Interface mutations in a minibinder against an N-acetyltransferase domain-containing protein

The starting design was a 73-residue minibinder that lay against its target, an N-acetyltransferase domain-containing protein, with three helices. Nothing was measured in the laboratory; all structures and effects were computed predictions.

Target sequence: MAAEIINVSTEEQLQQALDIRKDVFVLEQKVPIDLEIDDYDRLESDAHHILIKSEGQYAATGRITYYNKDSAKMQRIAVRKPFRSKGIGRVLMMALEAQARELKLQYSVLDAQVQAEAFYRKLGYETISDEPFDDAGIPHVRMKKEL

Starting binder sequence: MEELSEEELRAELRARFYEERQAELLAERGLSDPAEFSRAMAELFSPEERRAIFREISEAAREEAARRVRERQ

This is the structural model for those sequences.
Amino acid sequence: MAAEIINVSTEEQLQQALDIRKDVFVLEQKVPIDLEIDDYDRLESDAHHILIKSEGQYAATGRITYYNKDSAKMQRIAVRKPFRSKGIGRVLMMALEAQARELKLQYSVLDAQVQAEAFYRKLGYETISDEPFDDAGIPHVRMKKEL
Amino acid sequence: MEELSEEELRAELRARFYEERQAELLAERGLSDPAEFSRAMAELFSPEERRAIFREISEAAREEAARRVRERQ
Repeated sequence: MAAEIINVSTEEQLQQALDIRKDVFVLEQKVPIDLEIDDYDRLESDAHHILIKSEGQYAATGRITYYNKDSAKMQRIAVRKPFRSKGIGRVLMMALEAQARELKLQYSVLDAQVQAEAFYRKLGYETISDEPFDDAGIPHVRMKKEL
Repeated sequence: MEELSEEELRAELRARFYEERQAELLAERGLSDPAEFSRAMAELFSPEERRAIFREISEAAREEAARRVRERQ
């Protein structure tokens, strides 16, 4: 599998990441656009965005924010439908984790839909919440990995 | 073939039990399109009702995972 990992640094690259998120979260999952886009979606923000390009197309994106001084929060993990189940989600997570290590962060924290819990567990994440919690009508669990 | 740990079983059972329970609850209200399920759950059930549903499936998954691990003895 040939995939290009892009650390977002231009407005065009950022727009490509936002287009993926709109396709996945807004159009497919019906998340209201005003809840999906926030102030971390600016180049000057503290967030770090990653793009994955595969087969000549922008296939996946995710971003890092700070959960606390020692931990990254992995957010907005999206893979376009045609690129799912091809290992691109794993490549994206590896790239995000590498960026978090560059930032000297010791842990990665995320909130996973319960349907995705097994995927993150295979990547070394452990569930740290006792009960699933609601987010937009979907049960989530909080997961953590030491980097 | 390696057997799933109890925690791995709980994770898979949470996902399966939620999908089954969600489909059951929404079918009772005439809804069968999975693309609409998360929105429908948020519209049709209060936050407290959703938390109770999630606790129920989590408890069921924990009990079933523990039962399966015990049977290995």

On binder helix 1, Glu8 and Ala11 rested against target Arg121 and Glu117, respectively, Arg14 formed a salt bridge with Glu117, and Tyr18 lay on target Val114 and Pro139. Ser38 of helix 2 touched target Ile138. On helix 3, Phe54 covered target Phe133, Asp134 and Pro139, Arg50 and Arg55 paired with target Asp134 and Glu131, and Ser58 met target Pro132. Each mutant was made from and compared with the best binder so far, called the template.

For predicted binding, Glu7Arg+Arg14Gln was very harmful. Binder Glu7 had grazed target Arg121, so an arginine there would bring like charges together, while a neutral glutamine at position 14 could not keep the salt bridge to target Glu117. The mutant could not be placed reliably on the target, and either mutation may have been responsible.

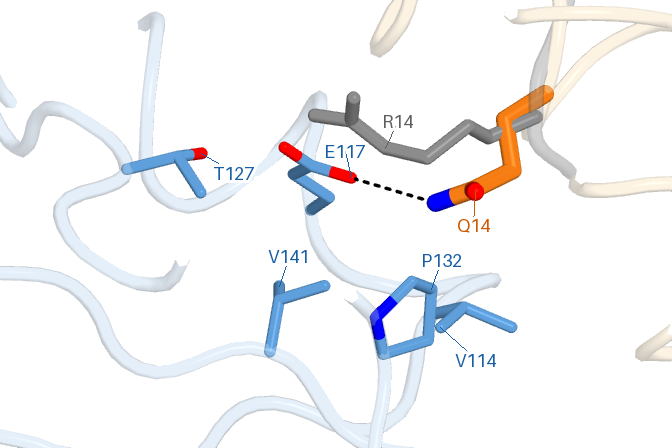
Arg14Gln near target Glu117 and Pro132, with the old side chain in gray, the new one in orange and target residues in blue. Throughout, dashed lines are the polar contacts of just the one model drawn; the description keeps to bonds found in a majority of the models.

With Ala11Ile+Tyr18Glu, the binder was predicted to bind far less tightly. No dependable complex emerged. Isoleucine added bulk where alanine had sat against target Glu117, and glutamate put a charge where the tyrosine ring had covered nonpolar target Val114 and Pro139. Crowding and lost hydrophobic contact were both plausible causes.

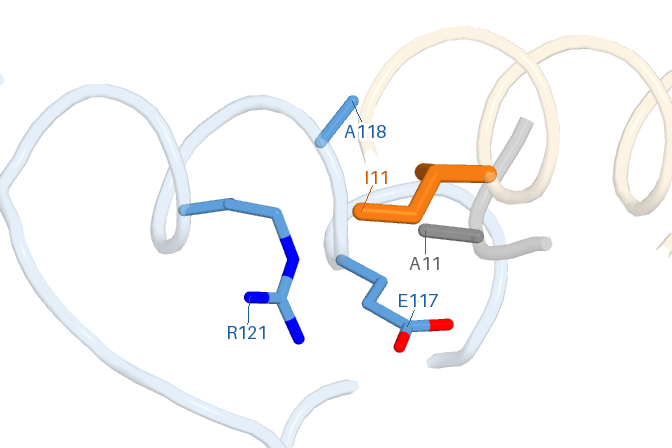
Ala11Ile beside target Glu117, Ala118 and Arg121.

Glu7Trp+Ser38Leu amounted to a large loss for modelled binding. Both mutations replaced polar side chains with larger hydrophobic ones, the first on helix 1 near target Arg121 and the second on helix 2 against target Ile138. Leucine might seem a good partner for isoleucine, but the site may have lacked room. The mutant's position was too uncertain to tell.

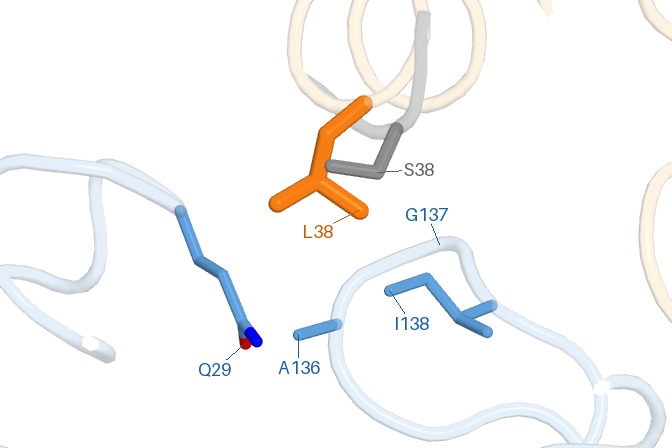
Ser38Leu, superimposed on the template's pose, with target Gln29, Gly137 and Ile138.

For computed binding, Ala11Val+Phe54Tyr was beneficial. Where alanine had reached only target Glu117, valine also met Ala118 and Arg121, covering more of that helix. Tyrosine kept the ring's contacts with target Phe133, Asp134 and Pro139, added Pro132 and formed a hydrogen bond to Asp134. Both mutations were carried into the new template.

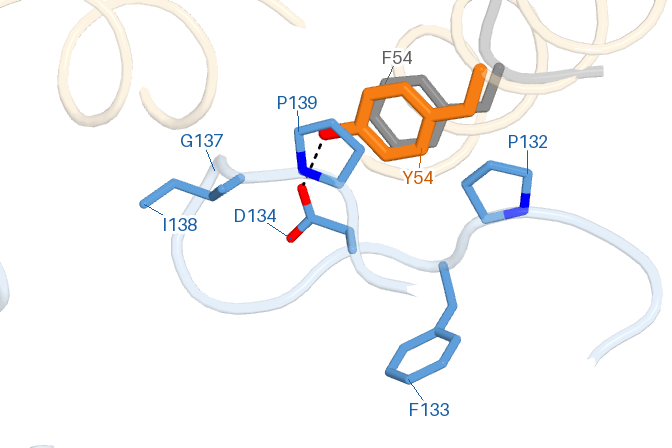
Phe54Tyr among target Pro132, Phe133, Asp134 and Pro139.

With the reversion Tyr54Phe, the binder was expected to bind less tightly. Removing the hydroxyl eliminated the hydrogen bond to target Asp134, and the ring lost Pro132 and Phe133 while still touching Asp134 and Pro139. This single mutation isolated a contribution from Tyr54, probably because its hydrogen bond also positioned the ring. The template kept tyrosine.

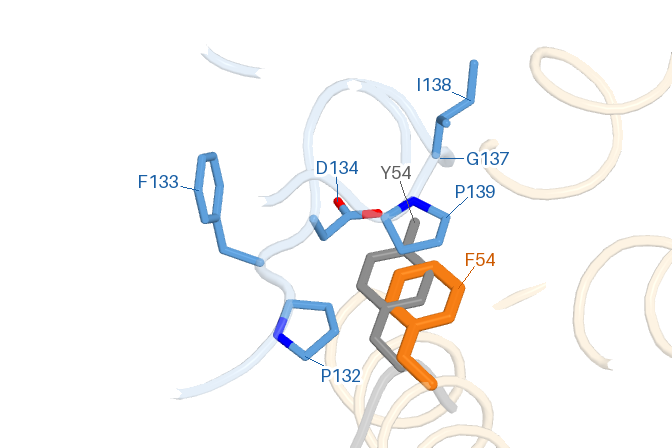
Tyr54Phe among target Pro132, Phe133, Asp134 and Pro139.

Ala40Arg+Arg50Lys represented a gain for predicted binding. Position 40 on helix 2 made no lasting target contact before or after, and Lys50 preserved the packing and salt bridge with target Asp134. Elsewhere, binder Tyr18 gained a hydrogen bond to the backbone of target Gly137. A small adjustment in fit may have helped, but neither mutation could be credited alone. The pair joined the template.

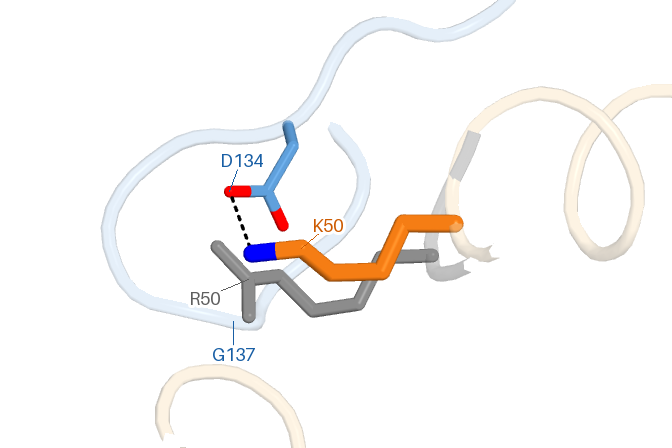
Arg50Lys beside target Asp134 and Gly137.

For modelled binding, Val11Asp was severely harmful. Valine had nestled against target Glu117, Ala118 and Arg121, whereas the mutant had no well-defined placement. Although aspartate could in principle pair with Arg121, the loss of nonpolar contact and repulsion from Glu117 probably weighed more.

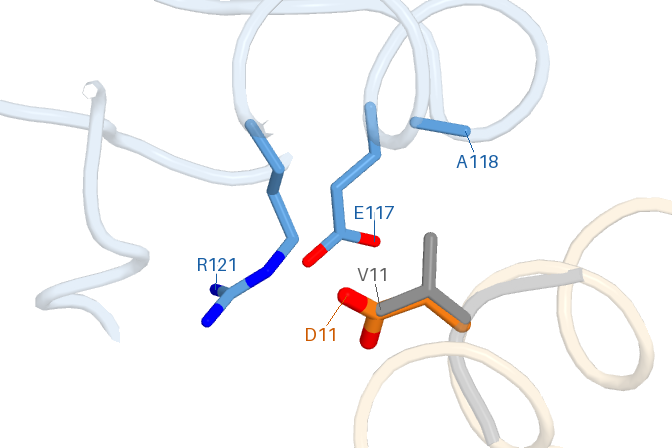
Val11Asp, superimposed on the template's pose, with target Glu117, Ala118 and Arg121.

With Val11Gln+Arg14Ile, the binder was predicted to hold the target much more weakly. Glutamine put a longer, polar side chain in valine's place on the target helix. Isoleucine removed an arginine that had paired with target Glu117 and leaned on Pro132. No reliable pose remained, consistent with helix 1 losing its hold through either mutation or both.

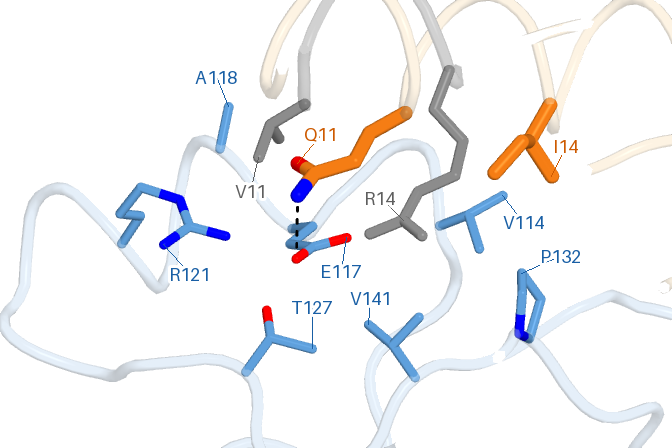
Val11Gln+Arg14Ile near target Glu117, Ala118, Arg121 and Pro132.

Ala15Met was a major loss for computed binding. On helix 1, alanine had only brushed target Val114 and Gln115, while methionine lay against Gln115. That contact did not itself explain the loss, although a long side chain may have kept the helix from seating closely.

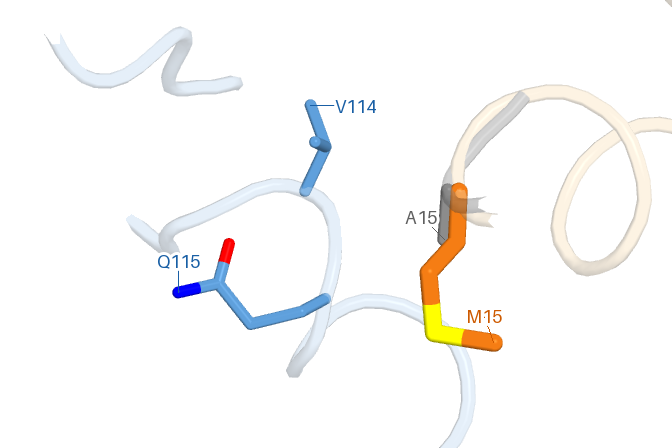
Ala15Met beside target Val114 and Gln115.

For predicted binding, Val11Gln+Arg14Glu was strongly detrimental. Besides giving up the compact valine, it placed a negative charge where binder Arg14 had paired with target Glu117, presumably turning attraction into repulsion. The binding mode was again unresolved, and the template stayed as it was.

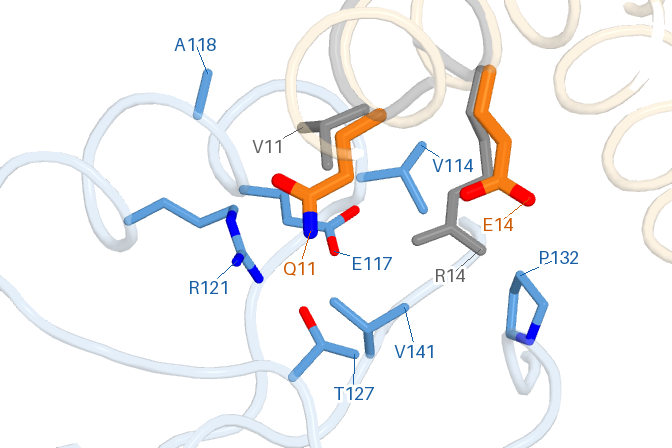
Val11Gln+Arg14Glu, superimposed on the template's pose, with target Glu117, Ala118, Arg121 and Pro132.

With Glu8Asp+Pro47Gln, the binder was expected to bind more tightly. Neither original residue had a persistent target contact in the template. Asp8 formed a salt bridge with target Arg121, while binder Glu7 lost its own bridge to that residue. On helix 3, Gln47 lay against target Asp134 and made a hydrogen bond that proline could not donate. Either new interaction may have supplied the gain, and both mutations were kept.

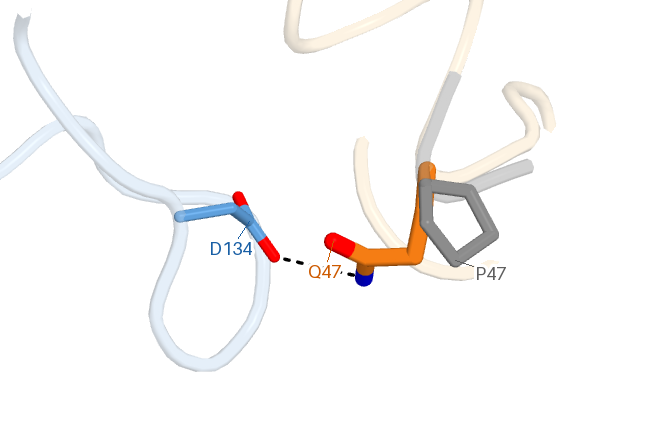
Pro47Gln beside target Asp134.

Ser38Gln+Tyr54Met came out as a large loss for modelled binding. Gln38 touched target Gly137 as well as Ile138. Met54 retained target Pro132 and Pro139 but lost Phe133 and Asp134, including the hydrogen bond. Binder Tyr18 and Met41 also lost their contacts with target Gly137. Removal of the tyrosine was a likely contributor, given the earlier reversion, though Gln38 may have disturbed the target loop too.

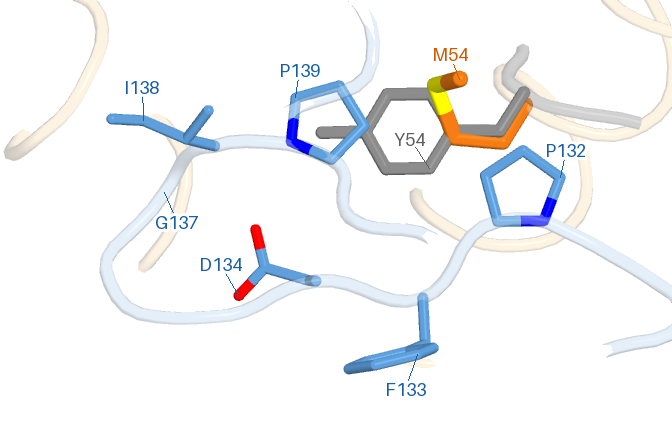
Tyr54Met among target Pro132, Phe133, Asp134 and Pro139.

For computed binding, Ala15Val+Tyr54Asn was very damaging. Val15 added target Val114 to the existing Gln115 contact, but Asn54 reached only target Pro132. Binder Val11 lost target Arg121, and binder Tyr18 and Met41 lost their contacts with target Gly137. A short polar side chain apparently could not stand in for tyrosine, and extra bulk at position 15 may have added to the cost.

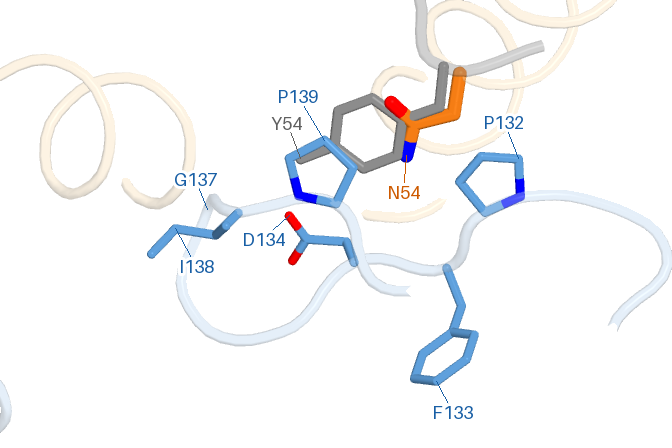
Tyr54Asn among target Pro132, Phe133, Asp134 and Pro139.

With Ala42Ser+Arg55Tyr, the binder was predicted to bind less tightly. Ala42 on helix 2 had only skimmed target Ala136 and Gly137, and serine formed a hydrogen bond to the Gly137 backbone. Tyr55 still touched target Glu131 but could not keep the salt bridge. Binder Tyr18 gained contact with target Val114, while binder Met41 lost target Gly137. The lost charge pair and packing may have outweighed the additions, and neither mutation was kept.

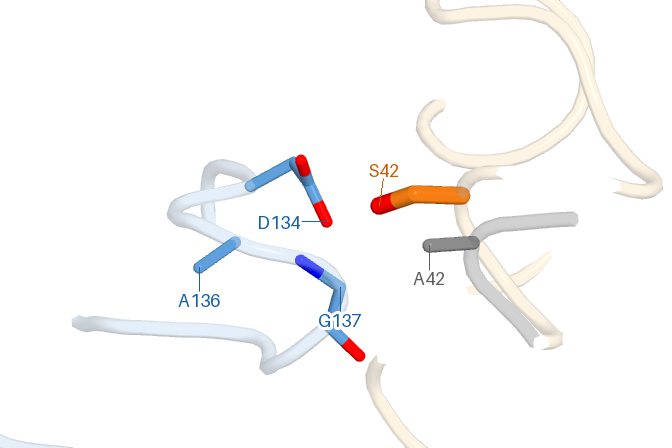
Ala42Ser near target Asp134, Ala136 and Gly137.

Leu31Val counted as a gain for predicted binding. This binder loop residue made no consistent target contact as either leucine or valine, so the contacts offered no explanation. An indirect effect on the loop's shape was possible. The mutation entered the template.

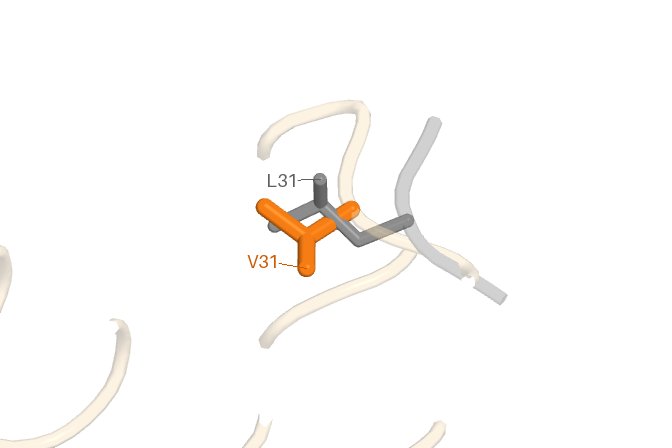
Leu31Val, with no target residue near enough to be drawn.

For modelled binding, Glu12Leu+Tyr54Leu was highly unfavorable. Leu12 on helix 1 settled against target Ala118, which glutamate had scarcely reached. Leu54 kept target Pro132, Phe133 and Pro139 but lost both packing and hydrogen bonding with Asp134, and binder Met41 lost target Gly137. Hydrophobic contact alone seemed insufficient at position 54, although a cost from Leu12 could not be excluded.

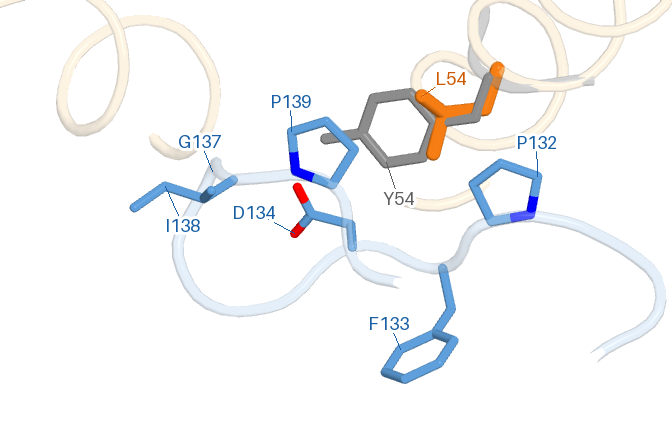
Tyr54Leu among target Pro132, Phe133, Asp134 and Pro139.

The best design overall was the template carrying Glu8Asp+Ala11Val+Leu31Val+Ala40Arg+Pro47Gln+Arg50Lys+Phe54Tyr. It was predicted to bind far better than the starting design, and its interface was modelled with confidence.

Final binder sequence: MEELSEEDLRVELRARFYEERQAELLAERGVSDPAEFSRRMAELFSQEEKRAIYREISEAAREEAARRVRERQ

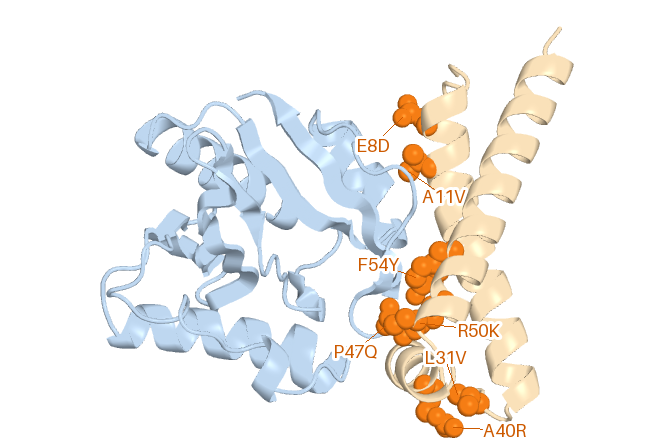
The final complex, with the target in pale blue, the binder in pale orange and side chains that differ from the start as orange spheres.

Taken together, the predictions favored a binder that engaged two patches of the target. Against the target helix bearing Glu117, Ala118 and Arg121, they favored a compact nonpolar valine at binder position 11, flanked by complementary charges: Asp8 for target Arg121 and Arg14 for target Glu117. Aspartate at position 11 and methionine at position 15 were each very costly alone, which argued against an acid at the first site and bulk at the second. Every mutant lacking Arg14 also fared far worse, although each carried a second mutation.

Against the target segment from Glu131 to Pro139, the clearest preference was for tyrosine at binder position 54, whose ring covered nonpolar surface while it hydrogen-bonded to target Asp134. Phenylalanine was worse, and double mutants with methionine, asparagine or leucine there were much worse. The favored design also offered Asp134 a hydrogen bond from Gln47 and a positive charge from Lys50, and paired Arg55 with target Glu131. Binder Tyr18, Ser38 and Met41 lay against target Pro139, Ile138 and Gly137, respectively, with Ser38 also hydrogen-bonded to the backbone of target Gln29, though none of these supporting residues was tested alone. In general, the predictions favored close packing with matched polar partners and disfavored trading those partners for hydrophobic bulk.